The target was a helix-turn-helix protein from Eubacteriales.

Target sequence: MNYKLNTELIKSKMLQKGYSITKLASISQISKSTAARAVKGQGTPRPKTIYKISKSLDIDIKEITL

Starting nanobody, numbered sequentially along the chain: QVQLQESGGGLVQPGGSLRLSCAASGFTFSNYLMSWVRQAPGEGREWVSSISKDGRSTYYADSVKGRFTIARDNVKNTLYLLMDSLKSDDTAVYYCARTDVEGTDFFVSWGQGTQVTVSS

Computed backbone of the complex, before any changes:
Amino acid sequence: MNYKLNTELIKSKMLQKGYSITKLASISQISKSTAARAVKGQGTPRPKTIYKISKSLDIDIKEITL
Amino acid sequence: QVQLQESGGGLVQPGGSLRLSCAASGFTFSNYLMSWVRQAPGEGREWVSSISKDGRSTYYADSVKGRFTIARDNVKNTLYLLMDSLKSDDTAVYYCARTDVEGTDFFVSWGQGTQVTVSS
Repeated sequence: MNYKLNTELIKSKMLQKGYSITKLASISQISKSTAARAVKGQGTPRPKTIYKISKSLDIDIKEITL
Repeated sequence: QVQLQESGGGLVQPGGSLRLSCAASGFTFSNYLMSWVRQAPGEGREWVSSISKDGRSTYYADSVKGRFTIARDNVKNTLYLLMDSLKSDDTAVYYCARTDVEGTDFFVSWGQGTQVTVSS
């Protein structure tokens, strides 16, 4: 089944950290377009991308998906 | 245009309670995650709490967990923050915030803020 990201938790953490999409992408080592799609809940992110974002935002991997 | 108007702040003794409100207009309120952010004198803004667009998921900073409750009324387009067991460290201006993503940009819209002062 496709993973659905908890985009509201992701946005909450971005607000907490003061991160732009560019900063999230840089810290996560992913493209800006990949980061933007993840934050919007668009597409089906690969497990590696999900992991990178969770680490960058200090989100438990179990919480970053719905 | 996005308009956010906070109210309900005031002076309260430690251990007291307050309810903050934020009236939202100029956008479809029920489509957006909403947040509270506070700023104490001489400090940067500190995220306090967020609530999902449908109100089913809530998120809190560790410093307020168990004492503050975020809520929303999507019929009245109003965001709330119920604050209990207030401490002096909670003294701040409290802002209602809406986040959005357009293209590859992350935007935050802010209200004017409401002052909460907790003093013995």

All structures and outcomes here are predictions drawn from a modeled interface and its score, and none was measured.

## Variant 1: Ser50→Ile and Phe106→His

In the starting nanobody, Ser50 of CDR2 hydrogen-bonded to target Ser12, while Phe106 of CDR3 lay against target Lys11, Met14 and Ile21. With Ser50→Ile and Phe106→His, the variant scored far below the start. It could not be placed reliably on the target, perhaps because it had lost both a hydroxyl and a hydrophobic ring.

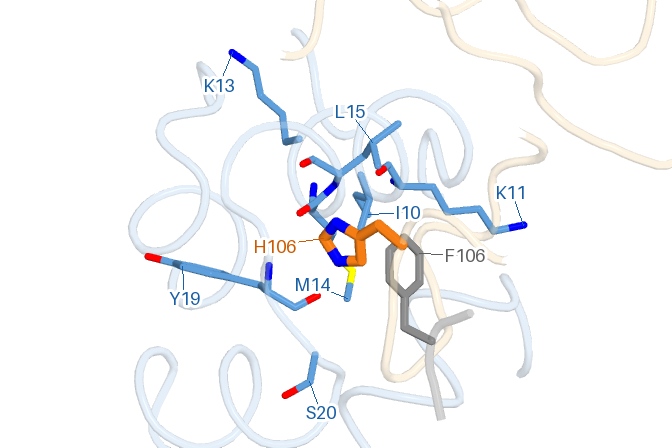
Phe106→His overlaid on the earlier pose, with the old side chain gray, the new one orange and target residues, including Lys11, Met14 and Leu15, blue. Only one of the repeated predictions is pictured each time, with dashes for its possible hydrogen bonds; the discussion ignores those that don't recur across predictions.

## Variant 2: Lys53→Tyr and Thr99→Gln

Lys53→Tyr replaced a CDR2 residue that touched target Glu8 and made a backbone hydrogen bond with it, and Thr99→Gln lengthened a CDR3 residue resting on target Leu15. The pair was predicted to be strongly deleterious. No dependable binding geometry emerged; lost charge near Glu8 or crowding near Leu15 could have been responsible.

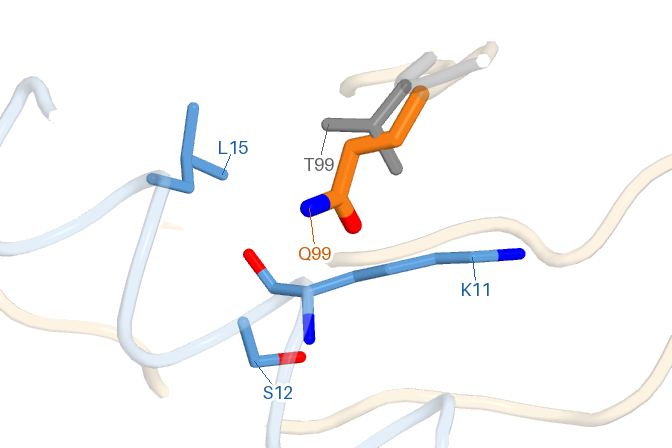
Thr99→Gln beside target Lys11, Ser12 and Leu15.

## Variant 3: Lys53→Arg and Thr58→Arg

Lys53→Arg kept the positive charge against target Glu8, while Thr58→Arg changed a CDR2 position with no steady contact. Together they were predicted to be neutral, and neither was kept. Arg53 preserved the lysine's contacts and added a salt bridge to Glu8, without evident benefit. Arg58 did not engage the target.

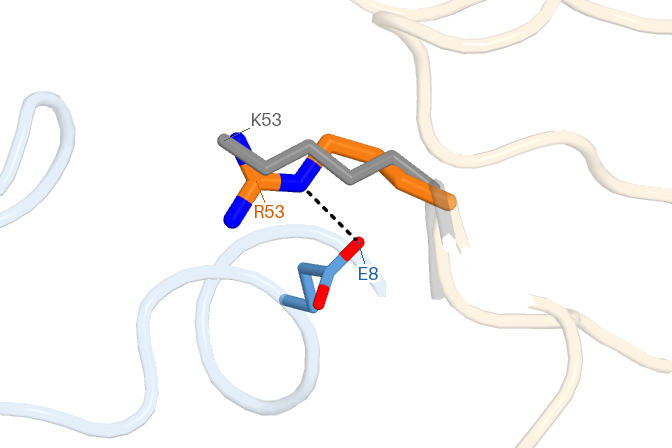
Lys53→Arg with target Glu8.

## Variant 4: Leu33→Met and Tyr59→Phe

Leu33→Met altered a CDR1 contact with target Glu8, and Tyr59→Phe removed the hydroxyl from a CDR2 ring lying on target Leu9. This variant was inferior by the score. Yet Met33 reached target Glu8, Lys11 and Ser12, and Phe59 touched Glu8 as well as Leu9, so the contacts did not explain the decline.

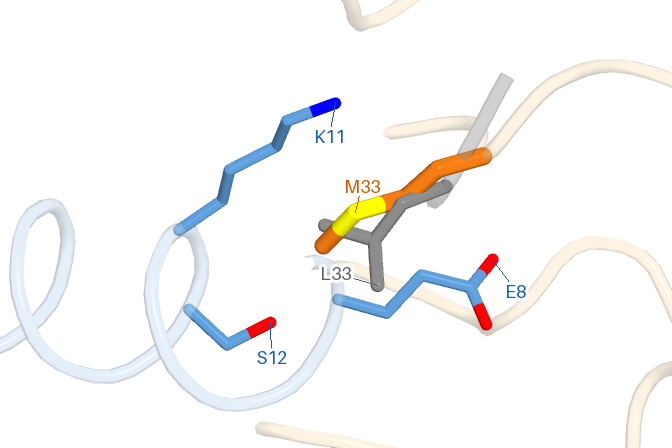
Leu33→Met near target Glu8, Lys11 and Ser12.

## Variant 5: Gly103→Thr

Gly103 in CDR3 made a backbone hydrogen bond to target Lys40. On its own, Gly103→Thr was computed to be highly unfavorable, and the model gave no trustworthy complex. The loop probably needed a backbone conformation open to glycine, or had no room for a branched side chain.

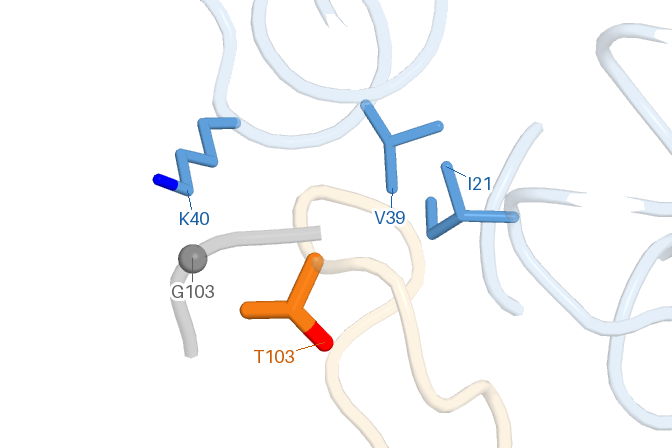
Gly103→Thr overlaid on the earlier pose, with target Ile21, Val39 and Lys40.

## Variant 6: Ser52→His and Tyr59→Leu

Both edits fell in CDR2: Ser52→His at a residue that grazed target Glu8, and Tyr59→Leu at the contact with target Leu9. The result scored far below the working design. Its placement was uncertain, though histidine may have been too bulky, or leucine a poor substitute for a flat ring.

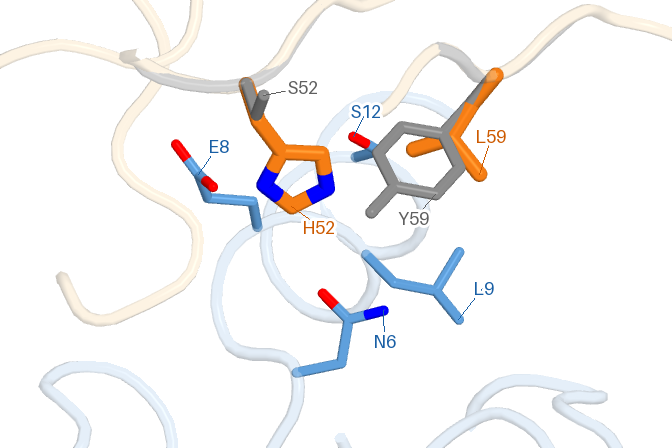
Ser52→His and Tyr59→Leu overlaid on the earlier pose, with target Asn6, Glu8, Leu9 and Ser12.

## Variant 7: Leu33→Arg and Phe106→Leu

Leu33→Arg put a charge where leucine had met target Glu8, and Phe106→Leu removed the ring from target Lys11, Met14 and Ile21. The combination was predicted to be severely deleterious, with no well-defined pose. Any attraction between arginine and Glu8 was presumably outweighed by poorer packing at one or both sites.

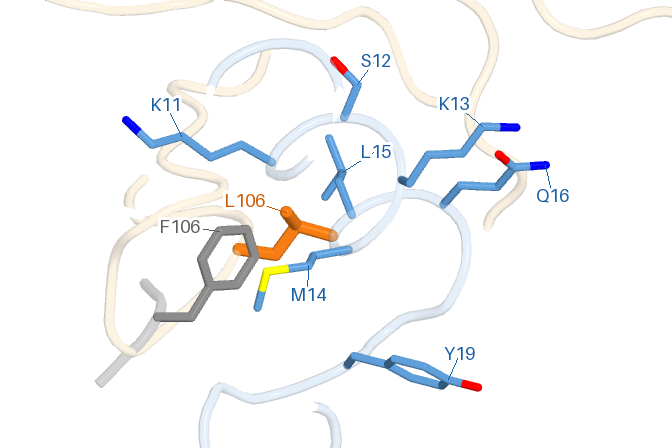
Phe106→Leu overlaid on the earlier pose, near target Lys11, Met14, Leu15 and Tyr19.

## Variant 8: Thr99→Tyr

Thr99→Tyr introduced a large aromatic group where the nanobody's threonine had touched target Leu15. By the score, it was far inferior. The nanobody found no convincing position, which suggested that the space beside Leu15 was limited, in keeping with the earlier glutamine variant.

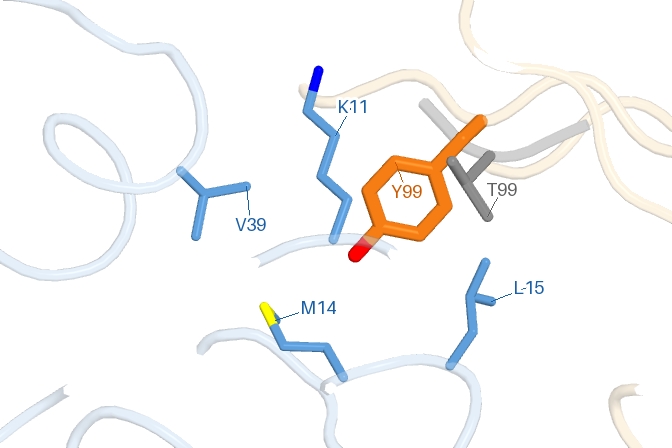
Thr99→Tyr among target Lys11, Met14, Leu15 and Val39.

## Variant 9: Ser52→Thr

Ser52→Thr added a methyl group to the CDR2 serine that only brushed target Glu8. The edit was predicted to be strongly beneficial, and this variant became the working design. Thr52 now sat against Glu8. It probably filled a small gap while keeping the hydroxyl, without the bulk of the histidine tried earlier.

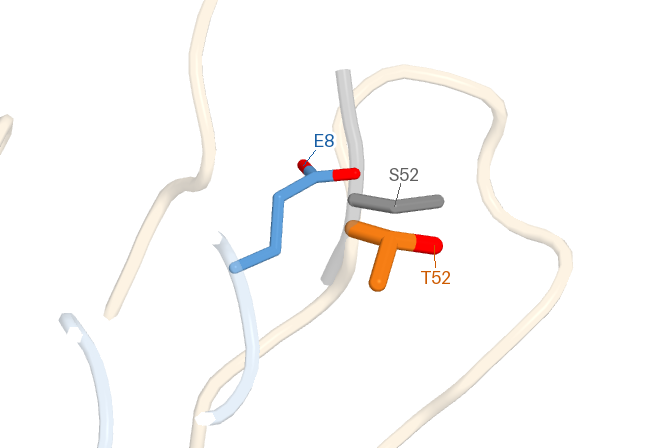
Ser52→Thr beside target Glu8.

## Variant 10: Val101→Leu

On the Thr52 background, Val101→Leu extended a CDR3 side chain nestled against target Val39 and Lys40. It scored far below the working design. The nanobody adopted a different pose, in which Leu101 formed a backbone-to-backbone hydrogen bond with target Ile21. Leucine's shape apparently fitted poorly at the original site.

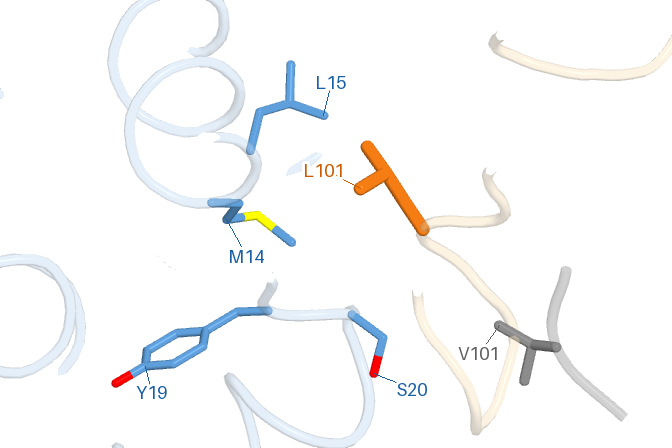
Val101→Leu with the old binder overlaid on the new pose, near target Met14, Leu15, Tyr19 and Ser20.

## Variant 11: Leu33→Ile

In the working design, Leu33 now contacted target Glu8, Lys11 and Ser12. Leu33→Ile was computed to be very unfavorable, leaving no reliable pose. Since these side chains are isomers, the likely cause was shape, with isoleucine branching closer to the backbone.

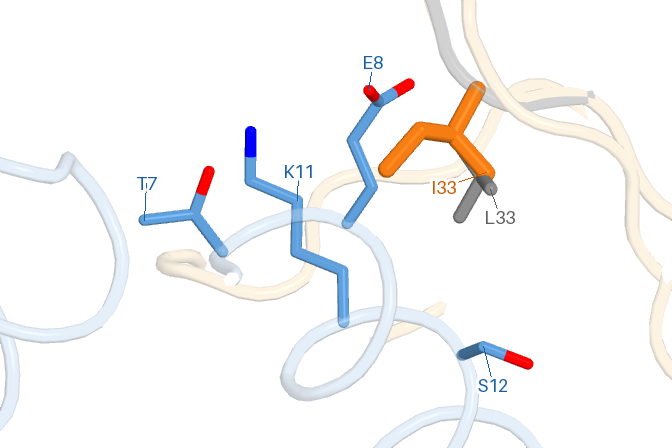
Leu33→Ile overlaid on the earlier pose, with target Thr7, Glu8, Lys11 and Ser12.

## Variant 12: Val101→Ile and Phe107→Tyr

Val101→Ile enlarged the residue touching target Val39 and Lys40, and Phe107→Tyr changed a CDR3 residue with no lasting contact. The score was essentially unchanged, so the working design stood. Ile101 kept valine's contacts and added target Ile21 and Ala36, while Tyr107 remained uninvolved. Unlike leucine, isoleucine shares valine's β-branch, which may explain why it was tolerated.

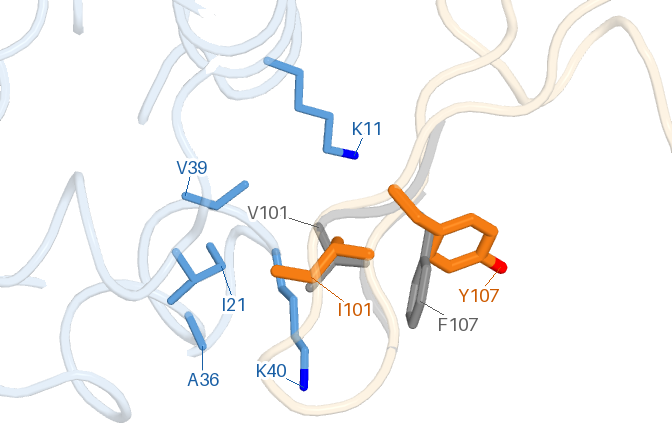
Val101→Ile and Phe107→Tyr with target Lys11, Ile21, Ala36, Val39 and Lys40.

## Variant 13: Leu33→Asn and Lys53→Glu

Leu33→Asn made the contact with target Glu8, Lys11 and Ser12 polar, while Lys53→Glu reversed the charge lying against Glu8. This pair was far inferior by the score and gave no credible complex. Repulsion between the glutamates and loss of leucine's packing were both plausible causes.

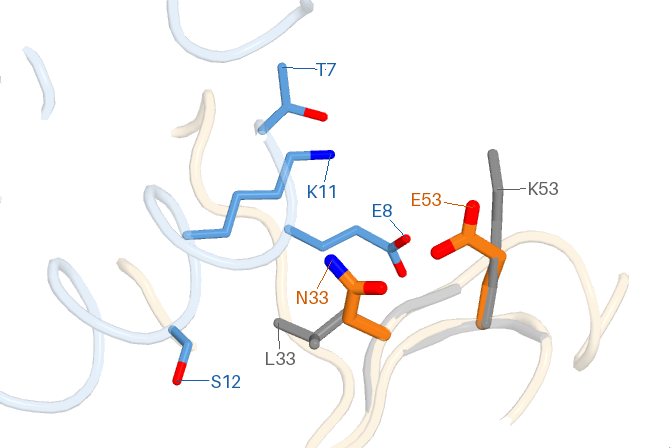
Leu33→Asn and Lys53→Glu overlaid on the earlier pose, with target Thr7, Glu8, Lys11 and Ser12.

## Variant 14: Thr99→Pro and Phe107→Lys

Within CDR3, Thr99→Pro replaced the threonine on target Leu15, and Phe107→Lys replaced a ring lacking any steady target partner. Computed to be favorable, both edits joined Thr52 in the working design. Pro99 only skimmed target Lys11 and Leu15, and Lys107 made no steady contact, but nanobody Phe106 gained a contact with Leu15. The loop may have been stiffened or subtly reshaped, although neither edit could be credited alone.

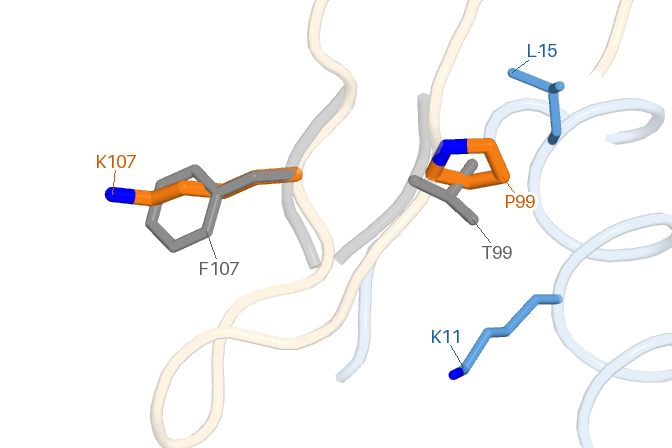
Thr99→Pro and Phe107→Lys with target Lys11 and Leu15.

## Variant 15: Ser50→Met and Asp100→Leu

Ser50→Met removed the hydroxyl at the hydrogen bond to target Ser12, and Asp100→Leu changed a CDR3 residue in light contact with target Lys11. The variant scored below the new working design. Met50 leaned on target Glu8 and Ser12 without that bond, Leu100 still only grazed Lys11, and nanobody Leu33 lost its contact with Ser12. Methionine may thus have cost a polar interaction and displaced a neighbor.

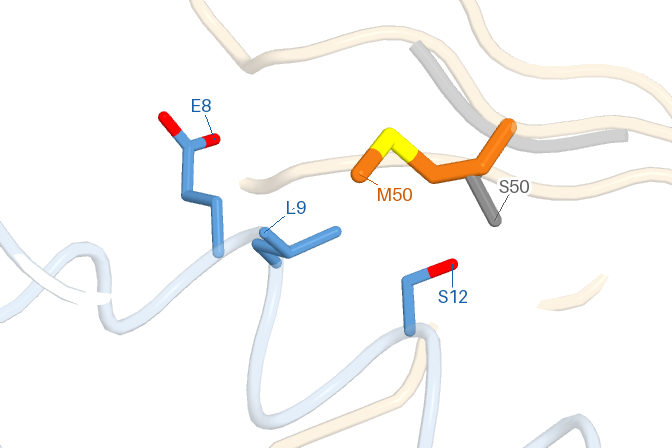
Ser50→Met near target Glu8, Leu9 and Ser12.

## Variant 16: Lys53→Arg and Thr104→Asp

Lys53→Arg, at the contact with target Glu8, came this time with Thr104→Asp, at a CDR3 residue touching target Lys32 and Ala36. The predicted effect was neutral, and the edits were not carried forward. Arg53 reproduced the lysine's contacts. Asp104 kept only Ala36, forming no salt bridge to Lys32 despite the complementary charge.

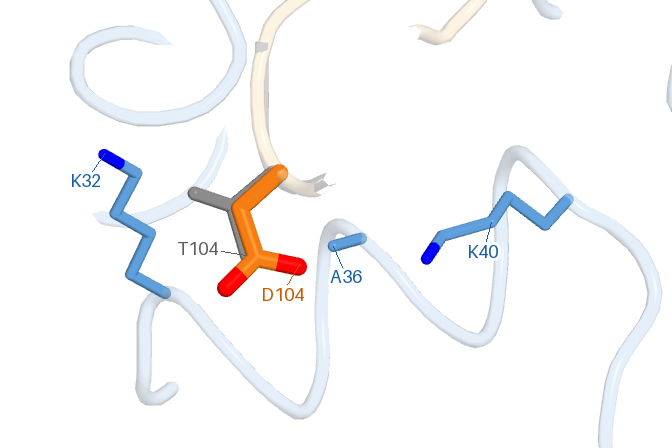
Thr104→Asp with target Lys32, Ala36 and Lys40.

## Variant 17: Ser35→Asn and Asp105→Glu

Ser35→Asn enlarged a CDR1 residue just within reach of target Leu15, and Asp105→Glu lengthened a CDR3 residue that brushed target Ile21 and Lys32. The pair was predicted to be deleterious, even though Asn35 settled against Leu15 and Glu105 formed a salt bridge with Lys32. Burying a polar amide against leucine may have cost more than the ion pair returned.

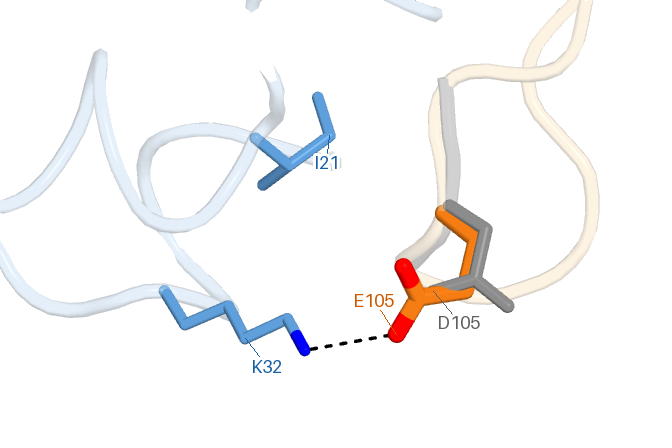
Asp105→Glu with target Ile21 and Lys32.

## The final design and what the target favors

The best design was variant 14, carrying Ser52→Thr, Thr99→Pro and Phe107→Lys. It scored far above the start, with a confidently modeled interface.

Final sequence: QVQLQESGGGLVQPGGSLRLSCAASGFTFSNYLMSWVRQAPGEGREWVSSITKDGRSTYYADSVKGRFTIARDNVKNTLYLLMDSLKSDDTAVYYCARPDVEGTDFKVSWGQGTQVTVSS

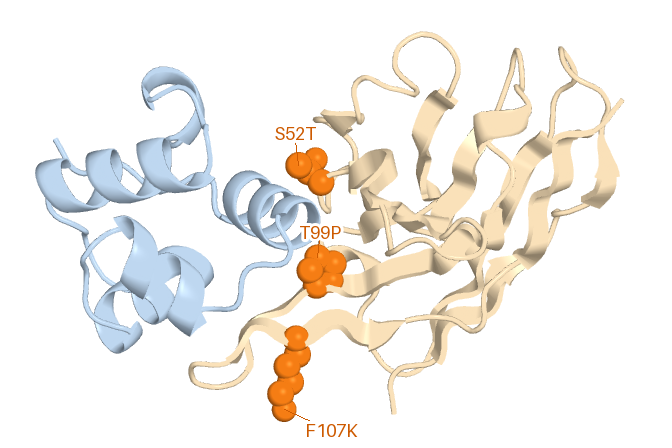
The final complex, with the target pale blue, the nanobody pale orange and side chains that differ from the start as orange spheres.

Along the target helix bearing Glu8, Leu9 and Ser12, the predictions favored a close fit from nanobody Leu33, a small hydrogen-bonding Ser50, Thr52, lysine or arginine at 53, and Tyr59. Single edits supported the preferences at 33 and 52, while the others rested on paired edits.

Target Leu15 was enclosed by the nanobody's hydrophobic Val37, Trp47, Phe106 and Val108, of which only Phe106 was varied. In CDR3, the predictions favored that phenylalanine, a compact residue at 99 (best as proline together with Lys107), valine or isoleucine at 101 against target Val39 and Lys40, and glycine at 103.

They disfavored bulk at nanobody position 99, threonine at 103, and shifted branching at 33 or 101. Variants that added salt bridges scored no higher, so in these models the target appeared to reward side-chain shape more than additional charge pairs.